The target was the antibiotic biosynthesis monooxygenase from Thermincola.

Target sequence: MIISIGRLVFKPGMEAKGLETVFENSALGAEQKGCLEATVLQNLDNPAEVLLISKWQDQVSYSNAITNLKRDPKARRLFLKVLPQLEKQPTYASYKILPT

Starting nanobody, numbered sequentially along the chain: QVQLQESGGGLVQPGGSLRLSCTASESTSLFLYMGWYRQISGKERELVARIDNVDGSTDYSDSVKGRFTITRDNTKNTVYLQMNSLKRGDTAVYYCNAIKLLSLYAADIWGQGTQVTVSS

Predicted starting complex, target first:
């Protein structure tokens, strides 16, 4: 299983609009085949910072979802919409869940 | 981290031509768009030309339509801006921009800019 984590920081005054946009993006991600979970977390000490967490069945389902969203007109519009709301460049990482 | 390297700026007379190049430090397979913005002194940065990296379609500001052409070489991770019939009003810093898909979101990537000066 794969977990993808994105970190976004909104510009001052853009927090409400930014959250609206990321909720729409998270919903599109959740509709993709092999998406097991999609969650938006807000930093308790900095409401402008959010984590976008998605859980995927495997690397193939994650890669297919990215390919589908890259070509989806609604997703592309949302990708462009979020950029002016951000204070700085977002970061992301993908993780494999290790057995414990 | 992705880096964009511009080249091709310089001094040119009105009516002249320049070709700008922008090379990405990595494969552009995750790029949604690549393009050019400019900042005319005392003004905000404005779109000049953009190419959709998925379907190859192009978008131009009205001020450059018919004079500027954006093209792409996927094998070199490079976009070009051919600037013809240059006018003094085209004098600006030209910035390469890319929009890269990061997971379910996108990031803006900017070059450092290259000066274009149209003067006799």

All structures and binding effects described here were predicted by a model, not observed in experiments.

The first mutant changed the nanobody's alanine 106 to leucine and aspartate 108 to tyrosine, both in CDR3. Ala106 had rested on target Phe79, while Asp108 lay against target Leu83 and made a backbone hydrogen bond to Gln89. Predicted affinity decreased sharply, and no reliable binding arrangement emerged. The added bulk may have crowded the interface, but neither substitution could be blamed individually.

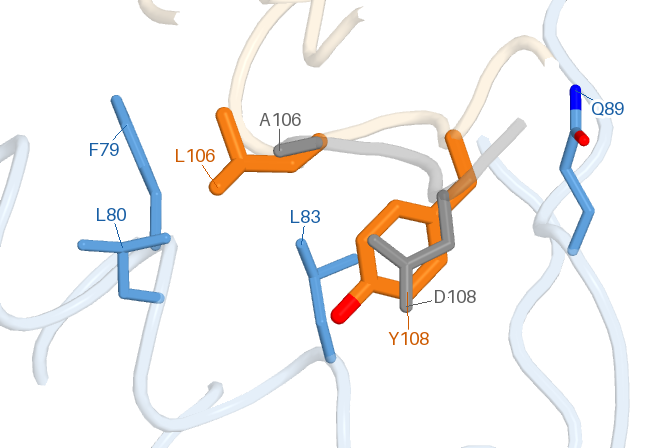
Alanine 106 to leucine and aspartate 108 to tyrosine near target Phe79, Leu83 and Gln89, with old side chains gray, new ones orange and target residues blue. Each close-up shows one of several predicted models, with close polar atoms joined by dashes; the text goes by what most predictions agree on, which may be fewer bonds.

Next, CDR1 tyrosine 33 was changed to arginine. The tyrosine had hydrogen-bonded to target Arg76 and packed against Leu80. The substitution was predicted to be damaging, and the nanobody could not be placed with confidence. A positive charge facing the target's own arginine was a plausible cause.

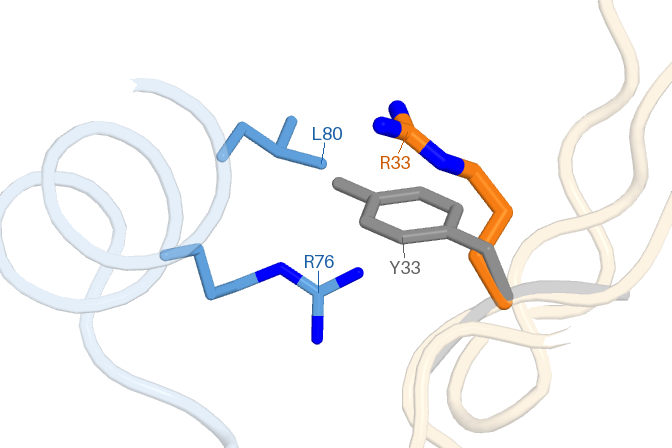
Tyrosine 33 to arginine, overlaid on the earlier pose beside target Arg76 and Leu80.

Another mutant paired tyrosine 33 to histidine with CDR3 serine 103 to asparagine. Besides the Tyr33 contacts, this involved Ser103's hydrogen bond to target Ser4 and its packing on Tyr92. It ranked far worse and had no dependable pose. Histidine might have fallen short of target Arg76, or asparagine might have been too large.

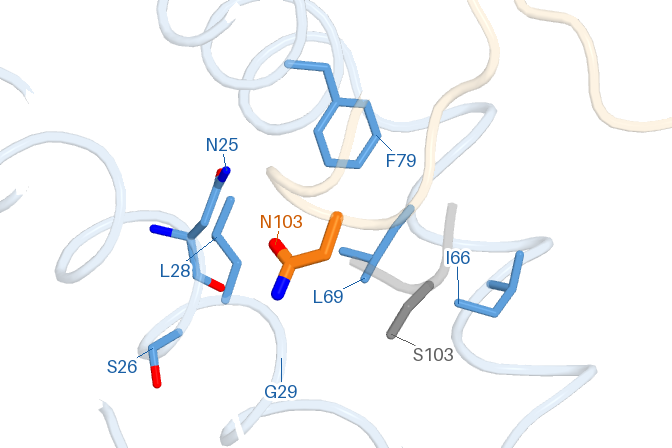
Serine 103 to asparagine, overlaid on the earlier pose with target Asn25, Gly29, Ile66 and Phe79.

In CDR3, isoleucine 99 to leucine was combined with alanine 107 to glycine. Ile99 had touched target Leu80 and Leu83, and Ala107 had touched Pro90. The pair came out behind in the prediction, with its placement uncertain. Altered branching at 99 or a looser backbone at 107 could each have weakened the packing.

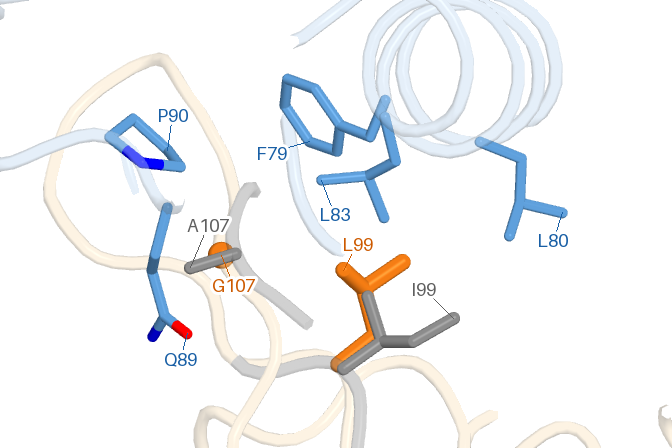
Isoleucine 99 to leucine and alanine 107 to glycine near target Leu80, Leu83 and Pro90.

Serine 103, the partner of target Ser4 and Tyr92, was then changed to arginine alone. This was predicted to destabilize the complex severely, and no trustworthy pose was found. A long, charged side chain probably did not fit where serine had.

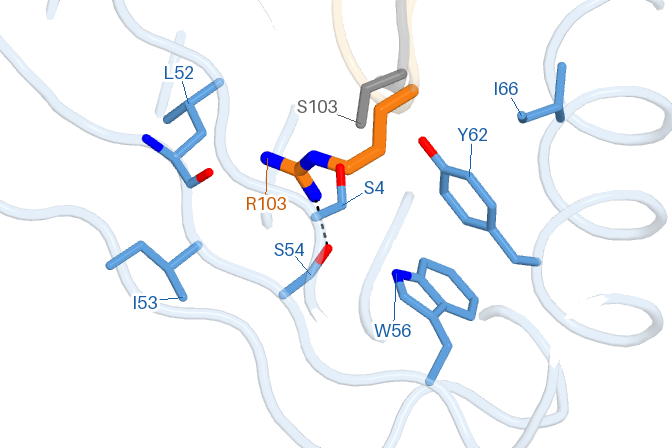
Serine 103 to arginine among target Ser4, Leu52, Trp56 and Tyr62.

Leucine 102 to glycine removed a CDR3 side chain that had lain on target Pro90 and Tyr92. The mutant ranked worse, and its binding mode was unresolved. Glycine presumably left those rings without a nonpolar partner. The starting design remained the current lead.

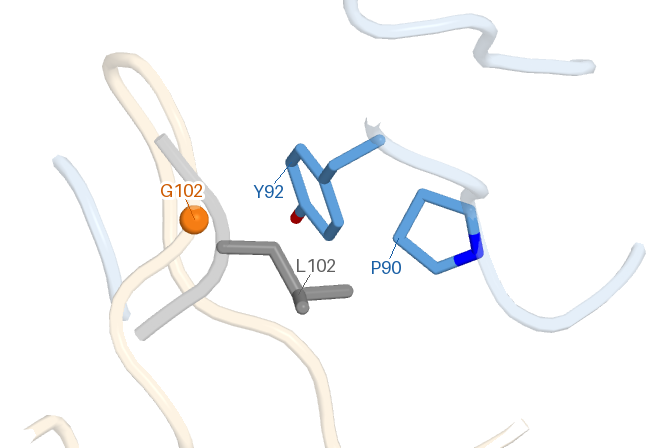
Leucine 102 to glycine beside target Pro90 and Tyr92.

The next substitution was CDR3 tyrosine 105 to phenylalanine, at a ring that had contacted target Leu8, Val22 and Leu52. Predicted affinity increased, and this became the current lead. Phe105 packed against target Gly6, Leu8 and Pro90. Burying a hydroxyl without a hydrogen-bond partner is costly, so removing it likely suited these nonpolar surroundings.

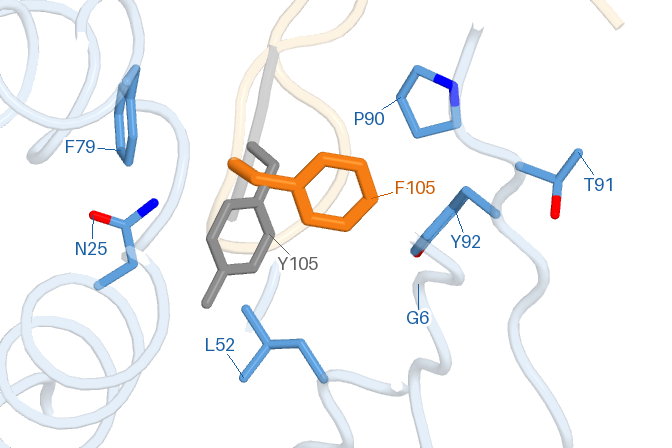
Tyrosine 105 to phenylalanine near target Gly6, Leu52 and Pro90.

On that background, leucine 102 to tyrosine was made together with serine 103 to glycine. Leu102 had touched target Tyr92, and Ser103 had hydrogen-bonded to target Ser4 while contacting Tyr62 and Tyr92. The combination was predicted to be advantageous, and both substitutions were kept. Tyr102 hydrogen-bonded to target Gln89 and packed along Gln89, Pro90 and Tyr92. Gly103 only grazed the target, and the nanobody's Leu101 lost contact with target Ile66. The broader reach of tyrosine may have outweighed these losses, although this mutant did not separate the two changes.

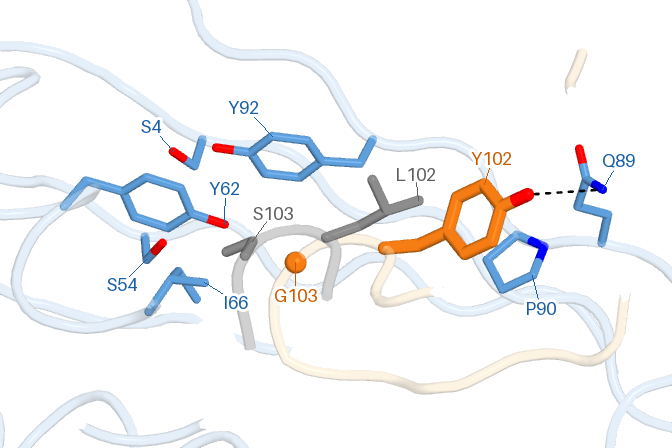
Leucine 102 to tyrosine and serine 103 to glycine with target Ser4, Tyr62, Gln89, Pro90 and Tyr92.

CDR1 serine 29 to aspartate was then paired with tyrosine 102 to leucine. The Ser29 backbone had bonded to target Lys70, and Tyr102 had covered target Gln89, Pro90 and Tyr92. This mutant ranked worse than the current lead. Asp29 kept the backbone bond but formed no salt bridge, while Leu102 retained Pro90 and Tyr92 but lost Gln89. That loss was a likely contributor, with the aspartate's role unclear.

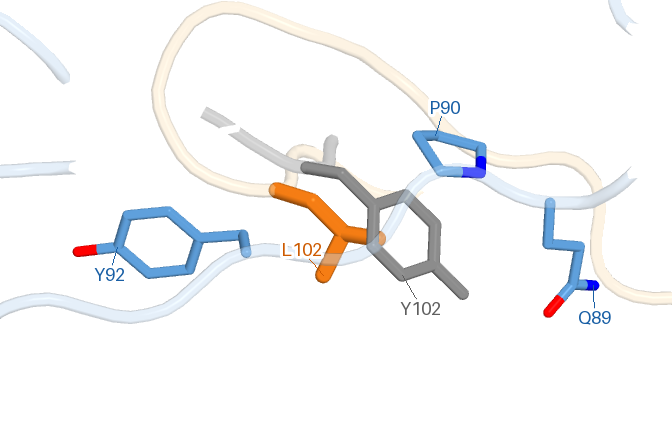
Tyrosine 102 to leucine beside target Gln89, Pro90 and Tyr92.

A further mutant combined tyrosine 33 to arginine with aspartate 108 to leucine. In the current lead, Tyr33 bonded to target Arg76 and Asp108 merely brushed target Leu83. The pair fell far behind in the prediction and gave no credible pose. Arg33 had already been unfavorable alone, so charge repulsion was again suspected, and the leucine's share was unknown.

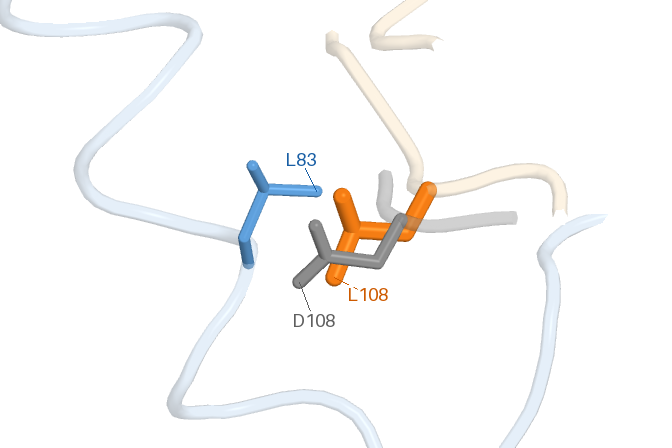
Aspartate 108 to leucine beside target Leu83.

Phenylalanine 105 to tyrosine restored the hydroxyl to a ring that now sat among target Leu8, Val22, Asn25, Leu52 and Val82. Predicted affinity decreased. The nanobody adopted a different pose, in which Tyr105 bonded to the backbone of target Asn25 and contacted Asn25, Gly29, Trp56, Tyr62 and Leu69. The hydroxyl thus found a partner only away from the nonpolar site, supporting the idea that this site preferred a plain ring.

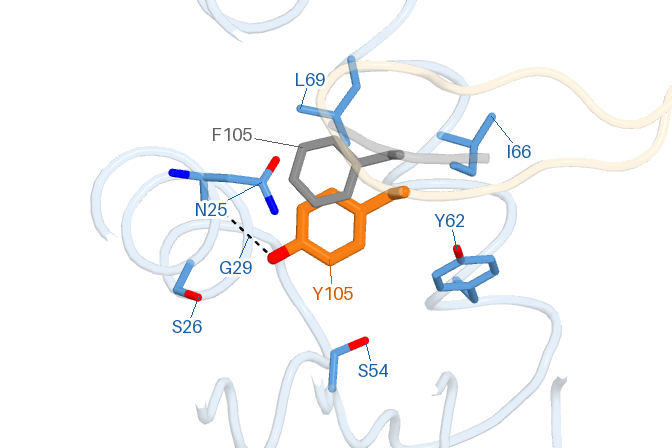
Phenylalanine 105 to tyrosine, with the old binder overlaid on the new pose near target Asn25, Gly29, Tyr62 and Leu69.

Tyrosine 102 to leucine was next made by itself, replacing the ring that spanned target Gln89, Pro90 and Tyr92. It was predicted to destabilize the complex. Leu102 touched only Tyr92, and the nanobody's Leu101 regained target Ile66 without making up the difference. With Gly103 held constant, this showed that tyrosine contributed in its own right, probably through its hydrogen bond and wider packing.

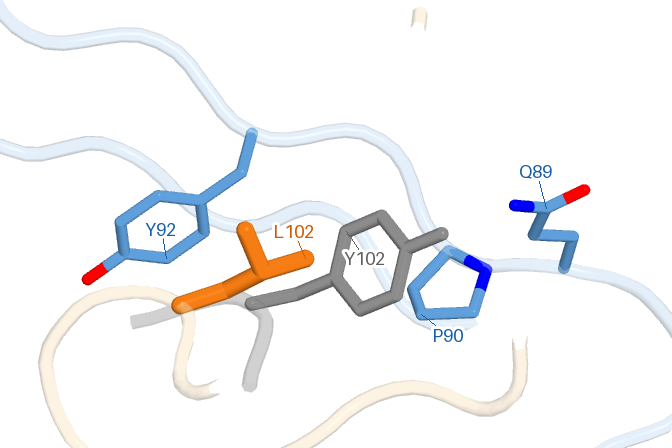
Tyrosine 102 to leucine as a single substitution, with target Gln89, Pro90 and Tyr92.

Aspartate 108 to asparagine neutralized a residue in only glancing contact with target Leu83. The change was predicted to be tolerated, with no clear gain, and was not kept. Asn108 lightly touched target Leu83 and Gln89, and the nanobody's Ala106 picked up Leu83. The charge apparently mattered little at this edge of the interface.

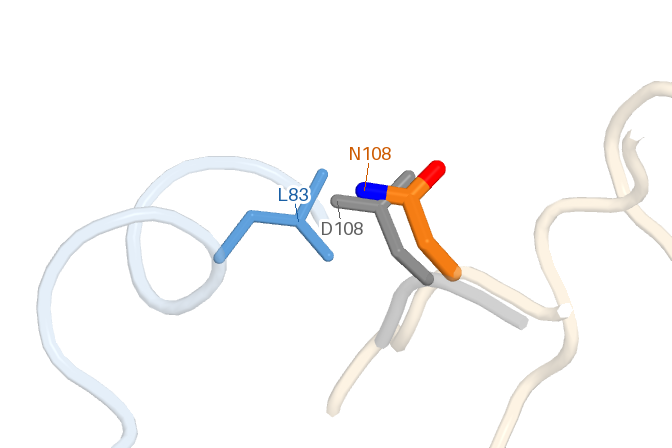
Aspartate 108 to asparagine beside target Leu83.

Alanine 107 to tyrosine enlarged a side chain that had contacted only target Pro90. This mutant came out ahead in the prediction and became the current lead. Tyr107 lay along target Leu86, Lys88, Gln89 and Pro90, and Val54 in CDR2 gained contact with target Arg71. The ring likely covered a stretch of target loop that a methyl group could not reach.

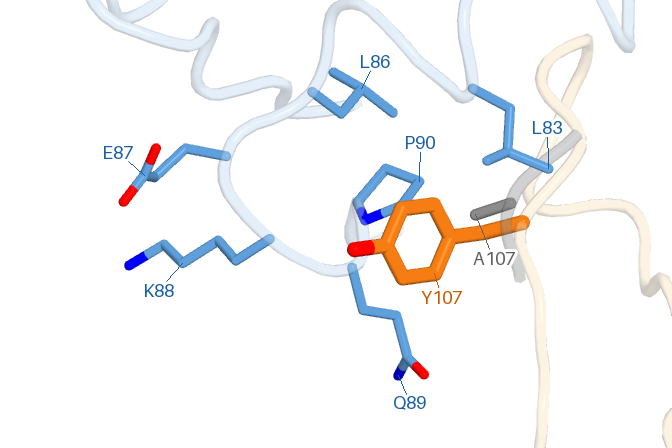
Alanine 107 to tyrosine along target Leu86, Lys88, Gln89 and Pro90.

Tyrosine 102 to glycine then removed the ring that bonded to target Gln89 and packed on Gln89 and Pro90. The substitution was predicted to be damaging. Gly102 scarcely reached target Tyr92, and although the nanobody's Leu101 gained target Lys70, its Tyr107 lost target Leu86 and Lys88. This suggested that Tyr102 also helped hold Tyr107 in position.

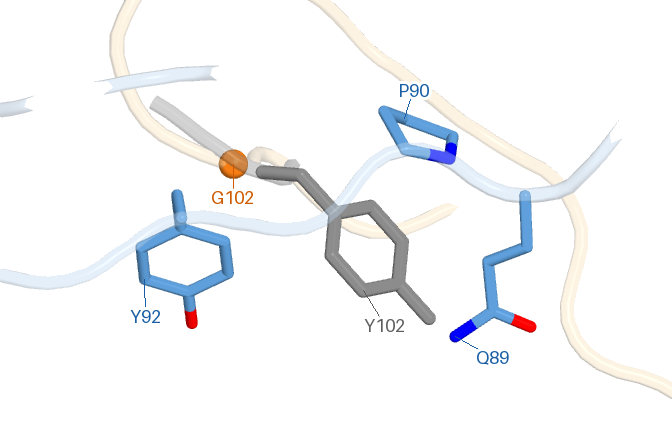
Tyrosine 102 to glycine beside target Gln89, Pro90 and Tyr92.

CDR3 leucine 101 to glutamate put a charge on a residue that had packed against target Phe79. Predicted affinity decreased steeply. Glu101 formed a salt bridge with target Lys70, and Tyr102 shifted to pack on target Tyr92 and bond to its backbone. However, the Phe79 contact was lost, as were the nanobody's hydrogen bonds from Tyr33 to target Arg76 and from Tyr102 to target Gln89, and Ile99's packing on target Leu80. The ion pair seemed to have drawn the loop out of a better overall fit.

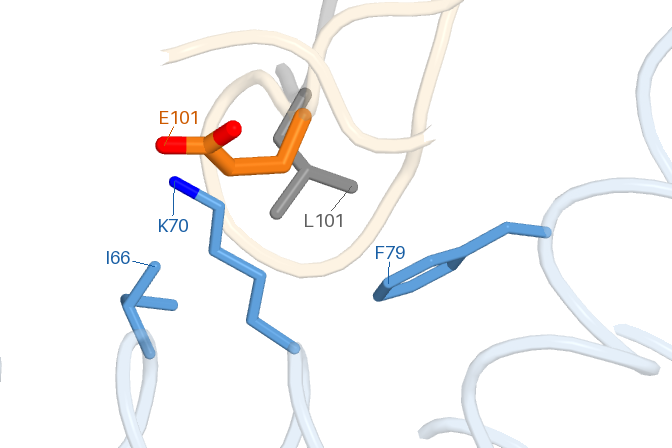
Leucine 101 to glutamate near target Ile66, Lys70 and Phe79.

The best design overall carried Tyr102, Gly103, Phe105 and Tyr107. It ranked far better than the start, although its predicted interface was only moderately confident.

Its sequence was: QVQLQESGGGLVQPGGSLRLSCTASESTSLFLYMGWYRQISGKERELVARIDNVDGSTDYSDSVKGRFTITRDNTKNTVYLQMNSLKRGDTAVYYCNAIKLYGLFAYDIWGQGTQVTVSS

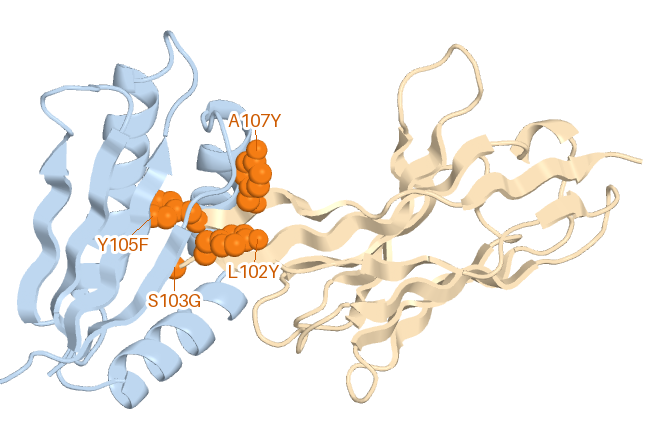
The final complex, with the target pale blue, the nanobody pale orange and side chains that differ from the start as orange spheres.

Against this target, the predictions favored an aromatic-rich CDR3. Nanobody position 105 did best with phenylalanine, set among target Leu8, Val22, Leu52 and Val82. Tyrosines at 102 and 107 suited the target loop from Leu86 to Pro90, with Tyr102 bonding to Gln89. Nonpolar Ile99, Leu101, Leu104 and Ala106 covered the helical patch at target Phe79 and Leu80, though of these only Leu101 was tested alone. Target Arg76 was held by the nanobody's Tyr33 and by a salt bridge from CDR2 Asp52. Small residues were accommodated at 103, and position 108 accepted aspartate or asparagine. The predictions disfavored arginine at 33 or 103, a smaller residue at 102, a hydroxyl on the ring at 105, and trading nonpolar packing at 101 for a salt bridge.